Fitting a nanobody to a Bacillus acyl carrier protein

A small, acidic, helical protein poses an awkward chemical problem. A binder has to cover the greasy side chains on its helices without stranding the polar and charged groups among them. Here the target is a Bacillus acyl carrier protein and the binder is a nanobody. All structures and binding outcomes below are computed, not measured.

Target: MEIRNLSVNNLIEDITKMVVETLNLAEAPQHTEDLKTLGMDSLNTVSLIIKLEGCFNFEFDDHELHPKNFSTILNIIQLVENKISPK

Starting nanobody: QVQLVESGGGLVQAGGSLRLSCTASGYVLEFDVMAWYRQAPGKERELVAAISRDGSTNYADSVKGRFTISRDNTKNTVSLQMDSLKPEDTAVYYCNAAVILRLVGVVYEFWGQGTQVTVSS

A model of the two together, with the target as the first chain:
């Protein structure tokens, strides 16, 4: 009965690293950079979603899975913070 | 990159009206707060009005009842309707938008380049 390990202190860094790994990038992009220009597509968006849900222990609602919501690192951080926030 | 583009500034006579508009250019993000600030020559930049994602508003005392802020979240656009303008309202008006990450305590803040509003007596 282990409590899930959520790392809110490293939220920005962890999400950035997941994006870098998912897109196989040489370096971290600016958080407002359009990820589609860096190779984000339908397949690696799904891969990223699975990583986020597993790492932060939540499930996205269907309406949250709209591709625009995964267009920048900043938007992904905003989404995840909303899902893991108390209340 | 995200850019805020202001429009609607200009010269207007005292008692007149003016409508400022600001749109996020480039990739569309939903901001937690959008706001207007102003800076008159020789003065510090001051908040004029702010509007949250849920529509909650905040106004400086000096403009309350004369100015109305509104936003269109589907277009990331914020507007400021300025009525009953006074010479004291003369300033450069700046659009501001923020993404607030409360758990980590970080704010991502974006500024426009400003638009001049001049109110002649």
């Amino acid at each position: 009965m282990e409590i899930r390990n959520l790392s809110v202190n490293n939220l920005i860094e962890d999400i950035t690293k997941m994006v870098v790994e998912t897109l196989n990038l040489a370096e971290a992009p600016q958080h407002t950079e359009d990820l589609k220009t860096l190779g984000m597509d339908s397949l690696n968006t799904v891969s990223l979603i699975i990583k986020l849900e597993g790492c932060f222990n939540f499930e996205f609602d269907d309406h949250e899975l709209h591709p625009k919501n995964f267009s920048t690192i900043l938007n992904i951080i905003q989404l995840v913070e909303n899902k893991i926030s108390p209340k | 990159q995200v850019q805020l583009v202001e429009s609607g500034g200009g010269l207007v006579q005292a008692g007149g009206s003016l409508r400022l508009s600001c749109t996020a250019s480039g990739y569309v993000l939903e901001f937690d707060v959008m706001a207007w600030y102003r800076q008159a020559p020789g003065k510090e930049r001051e908040l004029v009005a702010a509007i949250s994602r849920d529509g909650s508003t905040n106004y400086a005392d000096s403009v309350k009842g004369r100015f109305t802020i509104s936003r269109d979240n589907t277009k990331n656009t914020v507007s400021l309707q300025m009525d009953s303008l006074k010479p004291e309202d003369t300033a450069v008006y700046y659009c501001n938008a923020a993404v607030i990450l409360r758990l980590v305590g970080v704010v991502y803040e974006f500024w426009g380049q400003g638009t001049q509003v001049t109110v002649s007596s």

Residues are numbered sequentially along each chain, not by an antibody scheme. Mutations are always in the nanobody, and each variant is compared with the parent, the best design so far.

1. What does E109D, a shorter acid in CDR3, do? Prediction: The mutation is neutral, and the parent stays. Neither Glu109 nor Asp109 makes steady contact with the target, which probably explains the indifference.

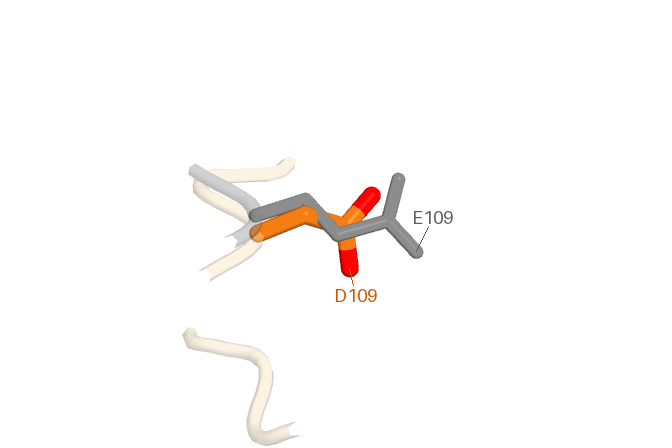
E109D, with no target residue near enough to draw; close-ups show old side chains in gray, new ones in orange and target residues in blue. Throughout, dashed lines are the polar contacts of just the one model drawn; only those that persist from model to model count as bonds in the text.

2. What about V99I, also in CDR3? Prediction: Binding is about unchanged, so Val99 stays. Valine rests against the target's Leu74 and Gln78. The isoleucine variant cannot be placed reliably, so whether its extra carbon fits there is uncertain.

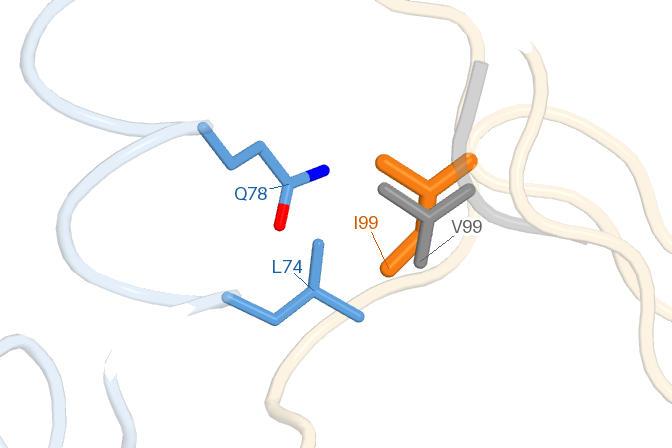
V99I with target Leu74 and Gln78.

3. How does R53D, a charge reversal in CDR2, fare? Prediction: It improves binding and becomes the parent. Arg53 only grazes the target's Gln78, whereas Asp53 forms a salt bridge with its Lys87. The binder's Asp32 also reaches that lysine, and its Arg102 pairs with target Glu81, though some packing elsewhere is lost. An acid plausibly suits a spot where arginine would repel the lysine.

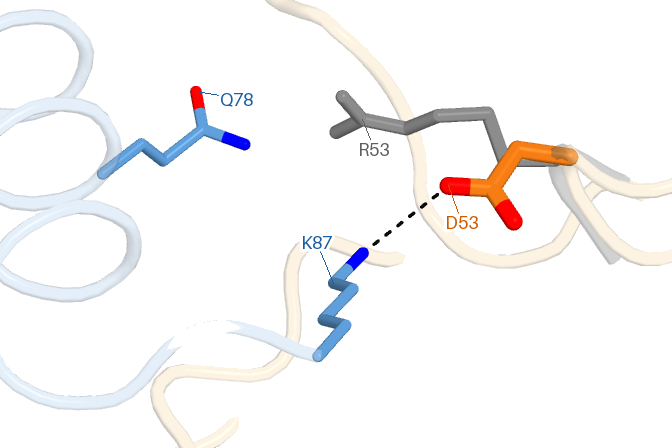
R53D with target Gln78 and Lys87.

4. What follows from Y27E/F110M, in CDR1 and CDR3? Prediction: The pair is strongly deleterious and is dropped. In the parent, Tyr27 lies against target Asp34 and Thr72, and Phe110 against Thr32. The variant has no dependable pose. An acid near Asp34 or the loss of either ring could be responsible.

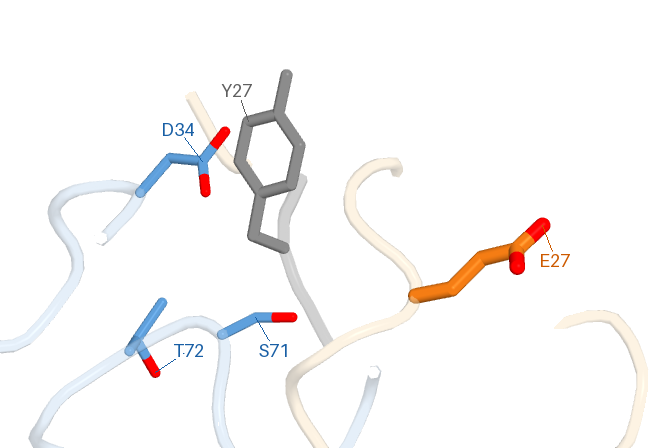
Y27E, laid onto the parent's pose, with target Asp34, Ser71 and Thr72.

5. How does L29W/F110R, in the same loops, compare? Prediction: Binding is badly impaired, and the parent stands. Binder Leu29 touches target Leu74, while Phe110 covers Thr32. Tryptophan may be too bulky, or arginine too polar, but the variant's placement is too uncertain to tell.

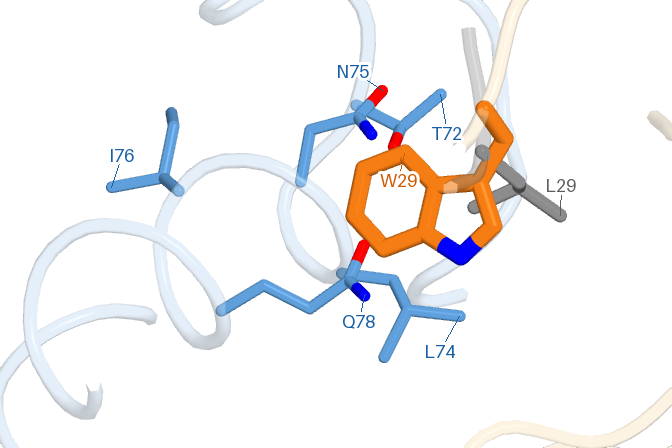
L29W, laid onto the parent's pose, with target Leu74, Asn75 and Gln78 among its neighbors.

6. What does D53S/Y108G do in CDR2 and CDR3? Prediction: It is highly deleterious and is set aside. Serine lacks the charge that pairs Asp53 with target Lys87. Glycine removes the Tyr108 side chain, which hydrogen-bonds to target His31 and leans on Leu74. No reliable complex emerges, and either loss could matter.

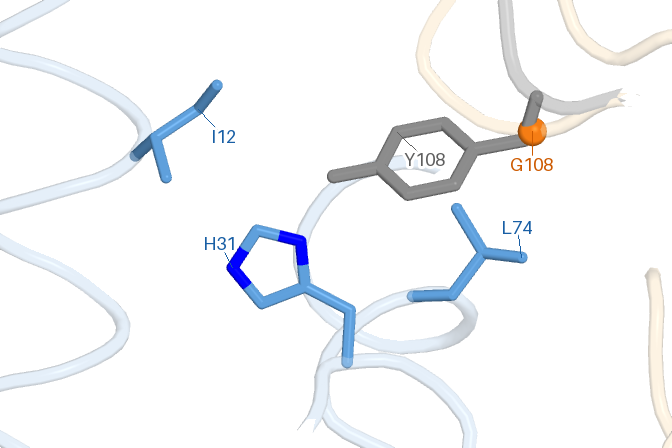
Y108G with target Ile12, His31 and Leu74.

7. What about L101V/F110L, both in CDR3? Prediction: Binding suffers greatly, so neither is kept. Leu101 sits among the target's Ile12, Leu74 and Ile77, and Phe110 meets its Thr32. The replacements are hydrophobic but smaller and may leave gaps, though the variant has no trustworthy pose to show this.

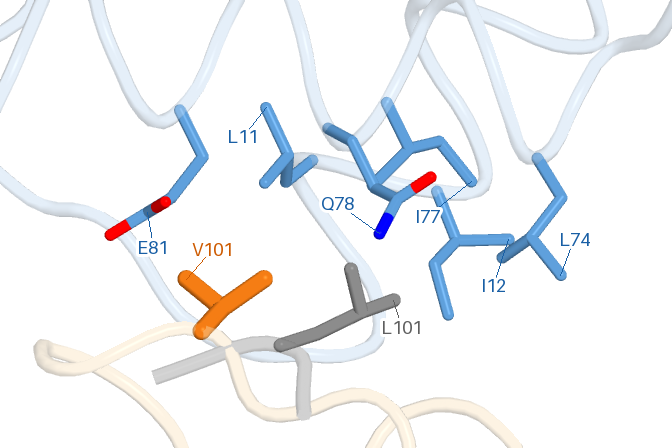
L101V with target residues including Ile12, Leu74 and Ile77.

8. What happens with G105P in CDR3? Prediction: The mutation is beneficial and is carried forward. Neither residue steadily touches the target, but other contacts shift: binder Leu103 gains target Leu11, Tyr27 gains Ser71, and Leu101 trades Leu74 for Glu81. Proline restricts the backbone and may hold the loop in a useful shape.

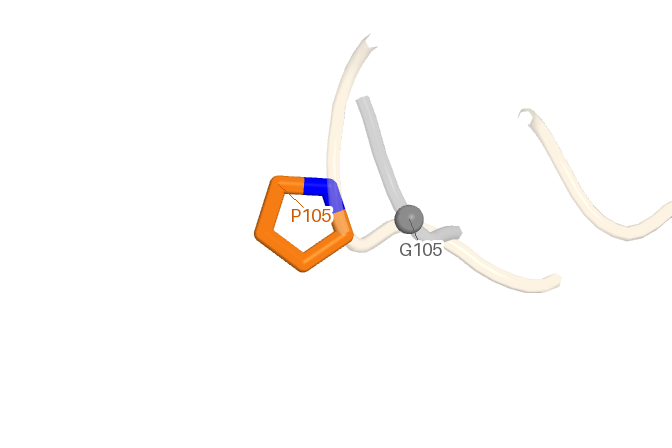
G105P, with no target residue close enough to draw.

9. How does V33R/V107T, in CDR1 and CDR3, fare? Prediction: Binding improves, and both mutations join the parent. Each replaces valine with something more polar, but neither position has a steady target contact before or after. The contacts do not explain the gain.

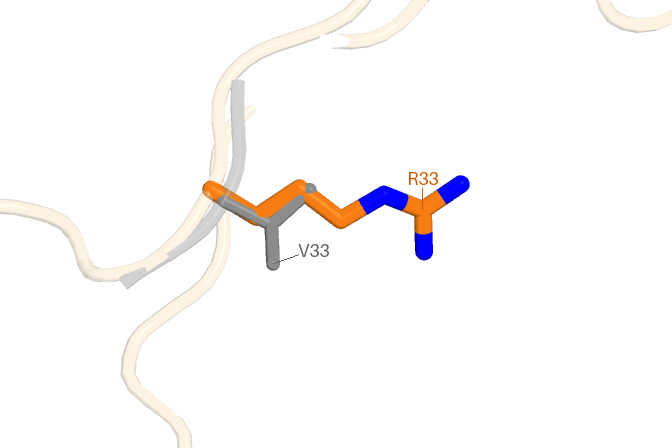
V33R, with no target residue within drawing range.

10. What if R33V/D53R restores the starting residues at these CDR1 and CDR2 positions? Prediction: The result is strongly deleterious, and the parent is retained. Position 33 stays clear of the target. Binder Asp53 and Asp32 lose their salt bridges to target Lys87, and Arg102 loses its hydrogen bond to the target's Ser85 backbone. This points toward position 53, without isolating it.

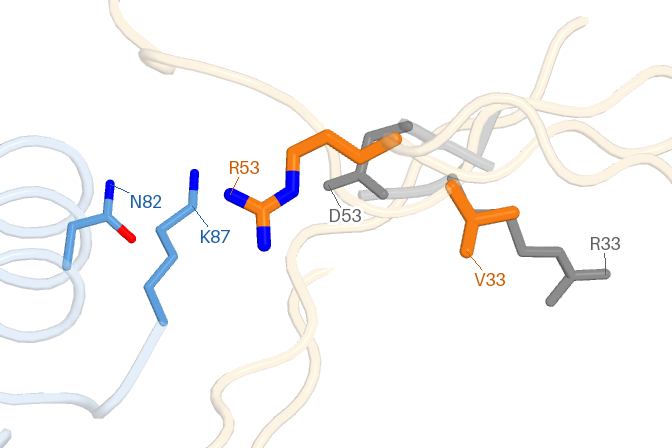
R33V/D53R with target Asn82 and Lys87.

11. What does Y27A/F31Y do within CDR1? Prediction: It is beneficial, giving a new parent. Tyr27 lies on target Asp34, Ser71 and Thr72, with a backbone hydrogen bond to Asn75, whereas alanine only brushes this area. Binder position 31 has no steady contact either way, and Leu29 shifts from target Leu79 to Leu74. The smaller residue may let the loop settle, but neither mutation can be credited alone.

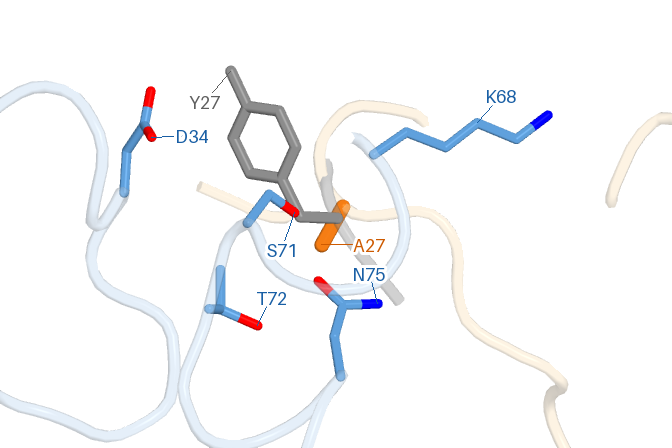
Y27A with target Asp34, Lys68, Ser71, Thr72 and Asn75.

12. How about L103V/F110Y in CDR3? Prediction: The pair sharply impairs binding and is discarded. Val103 keeps leucine's backbone hydrogen bond to target Glu81 and its packing on Leu11, Glu81 and Ile84, but no longer reaches Val8 or Ser85. Tyr110 only skims target Thr32 and Leu74, which phenylalanine covers, and CDR1 contacts rearrange. Looser packing is a plausible cause.

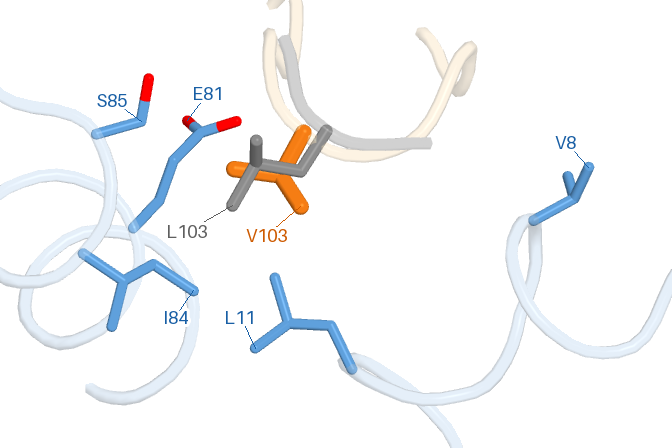
L103V with target Val8, Leu11, Glu81, Ile84 and Ser85.

13. What comes of A27F/L101R, in CDR1 and CDR3? Prediction: It is severely deleterious, so the parent remains. Phenylalanine returns a ring to a lightly touching position. Arginine puts a charge where Leu101 nestles against target Ile12, Ile77 and Glu81. Burying that charge beside the isoleucines could be costly, but without a reliable pose this is conjecture.

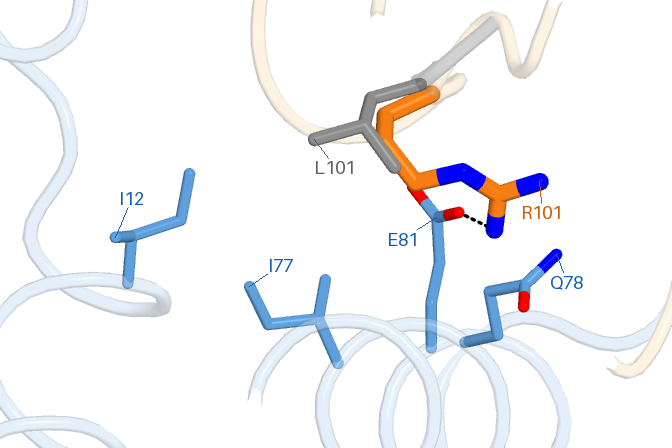
L101R with target Ile12, Ile77, Gln78 and Glu81.

14. What about the aromatic pair L103Y/V104F in CDR3? Prediction: Binding is greatly impaired, and both are dropped. Leu103 fits against the target's Val8, Leu11 and Ile84, and Val104 against its Ile12. The variant cannot be positioned with confidence; rigid rings may crowd a surface that branched side chains fit.

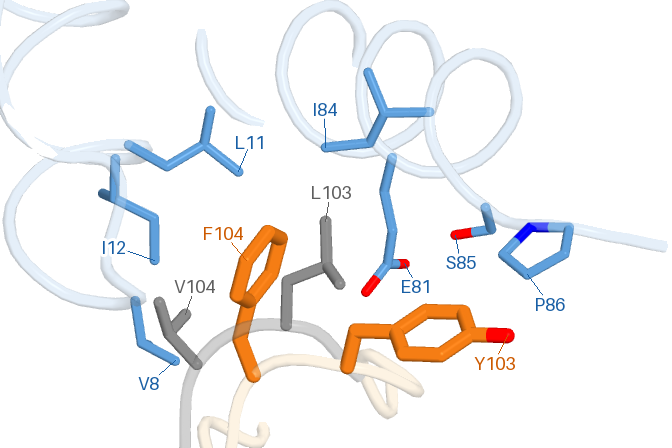
L103Y/V104F with target residues including Val8, Leu11, Ile12 and Ile84.

15. What does D53R do by itself in CDR2? Prediction: It is strongly deleterious, and Asp53 stays. Arginine merely grazes target Gln78. The salt bridges from binder positions 53 and 32 to target Lys87 vanish, as does Arg102's hydrogen bond to the Ser85 backbone. This mutation alone suffices for a large loss, apparently by disrupting the network around the lysine.

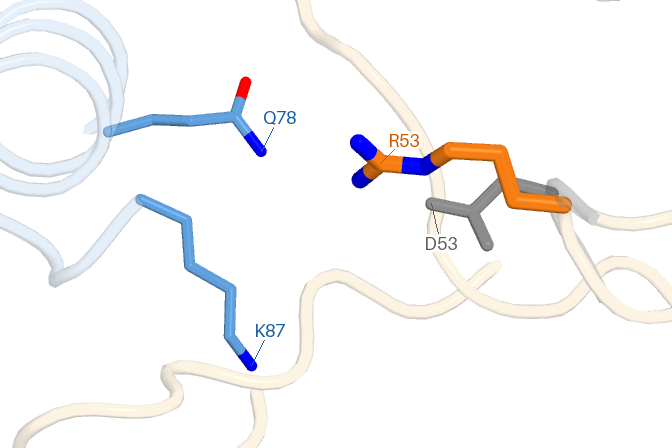
D53R with target Gln78 and Lys87.

16. And D53E, at the same position? Prediction: This one is neutral, leaving the parent in place. Glu53 keeps the salt bridge with target Lys87, suggesting that charge matters more here than exact length.

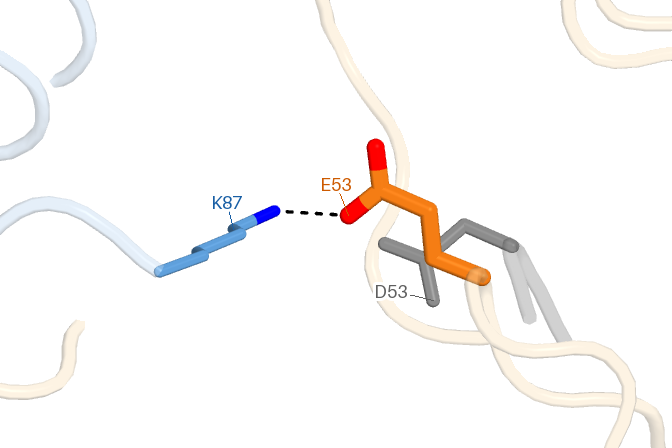
D53E with target Lys87.

17. How does L29I/F110Y, in CDR1 and CDR3, fare? Prediction: Binding is essentially unchanged, and the parent is kept. Ile29 holds target Leu74 but lets go of Asn75. Tyr110 again skims target Thr32 and Leu74, while binder Val2 and Ala27 pick up Thr32 and Val99 picks up Gln78. Since Tyr110 is tolerated here, L103V becomes the likelier culprit in variant 12.

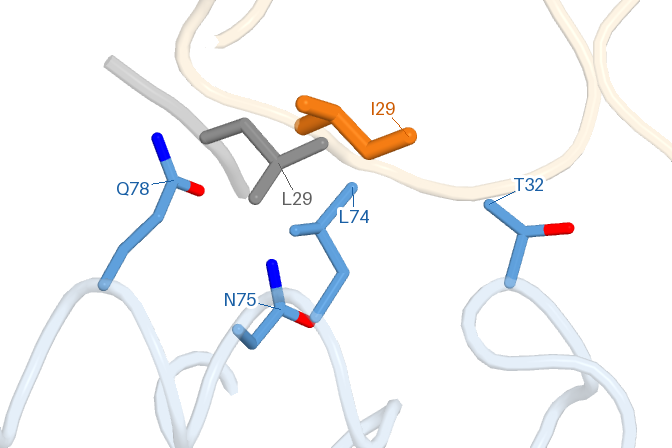
L29I with target Thr32, Leu74, Asn75 and Gln78.

The best design overall is variant 11, carrying Y27A/F31Y/V33R/R53D/G105P/V107T. It has a confidently modelled interface and is predicted to bind far better than the starting nanobody.

Final nanobody: QVQLVESGGGLVQAGGSLRLSCTASGAVLEYDRMAWYRQAPGKERELVAAISDDGSTNYADSVKGRFTISRDNTKNTVSLQMDSLKPEDTAVYYCNAAVILRLVPVTYEFWGQGTQVTVSS

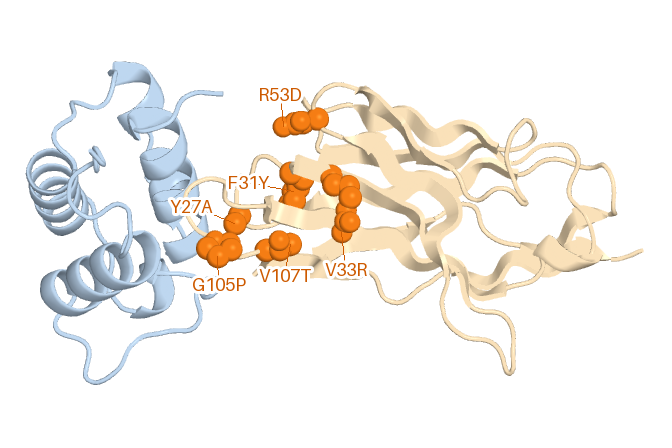
The final complex, with the target in pale blue, the binder in pale orange and side chains that differ from the start as orange spheres.

What does this target want? The predictions most clearly favor an acid at binder position 53, either Asp or Glu, joining Asp32 at the target's Lys87. Nearby, the binder's Arg102 pairs with target Glu81, and the backbone of CDR1 hydrogen-bonds to target Asn75 and Gln78.

The hydrophobic contacts appear to need medium, branched side chains. Binder Leu101, Leu103, Val104 and Val106 cover the patch formed by target Val8, Leu11, Ile12, Ile77 and Ile84. Binder Leu29, Val99, Tyr108 and Phe110 gather around target Leu74, with the aromatic rings also reaching His31 and Thr32. Proline is favored at binder position 105, and position 27 can be small.

Above all, the predictions argue against arginine at binder position 53. They also discourage shrinking Leu101 or Leu103, putting charge or rings on the hydrophobic patch, and removing the rings at 108 or 110, though these cautions all rest on paired mutations.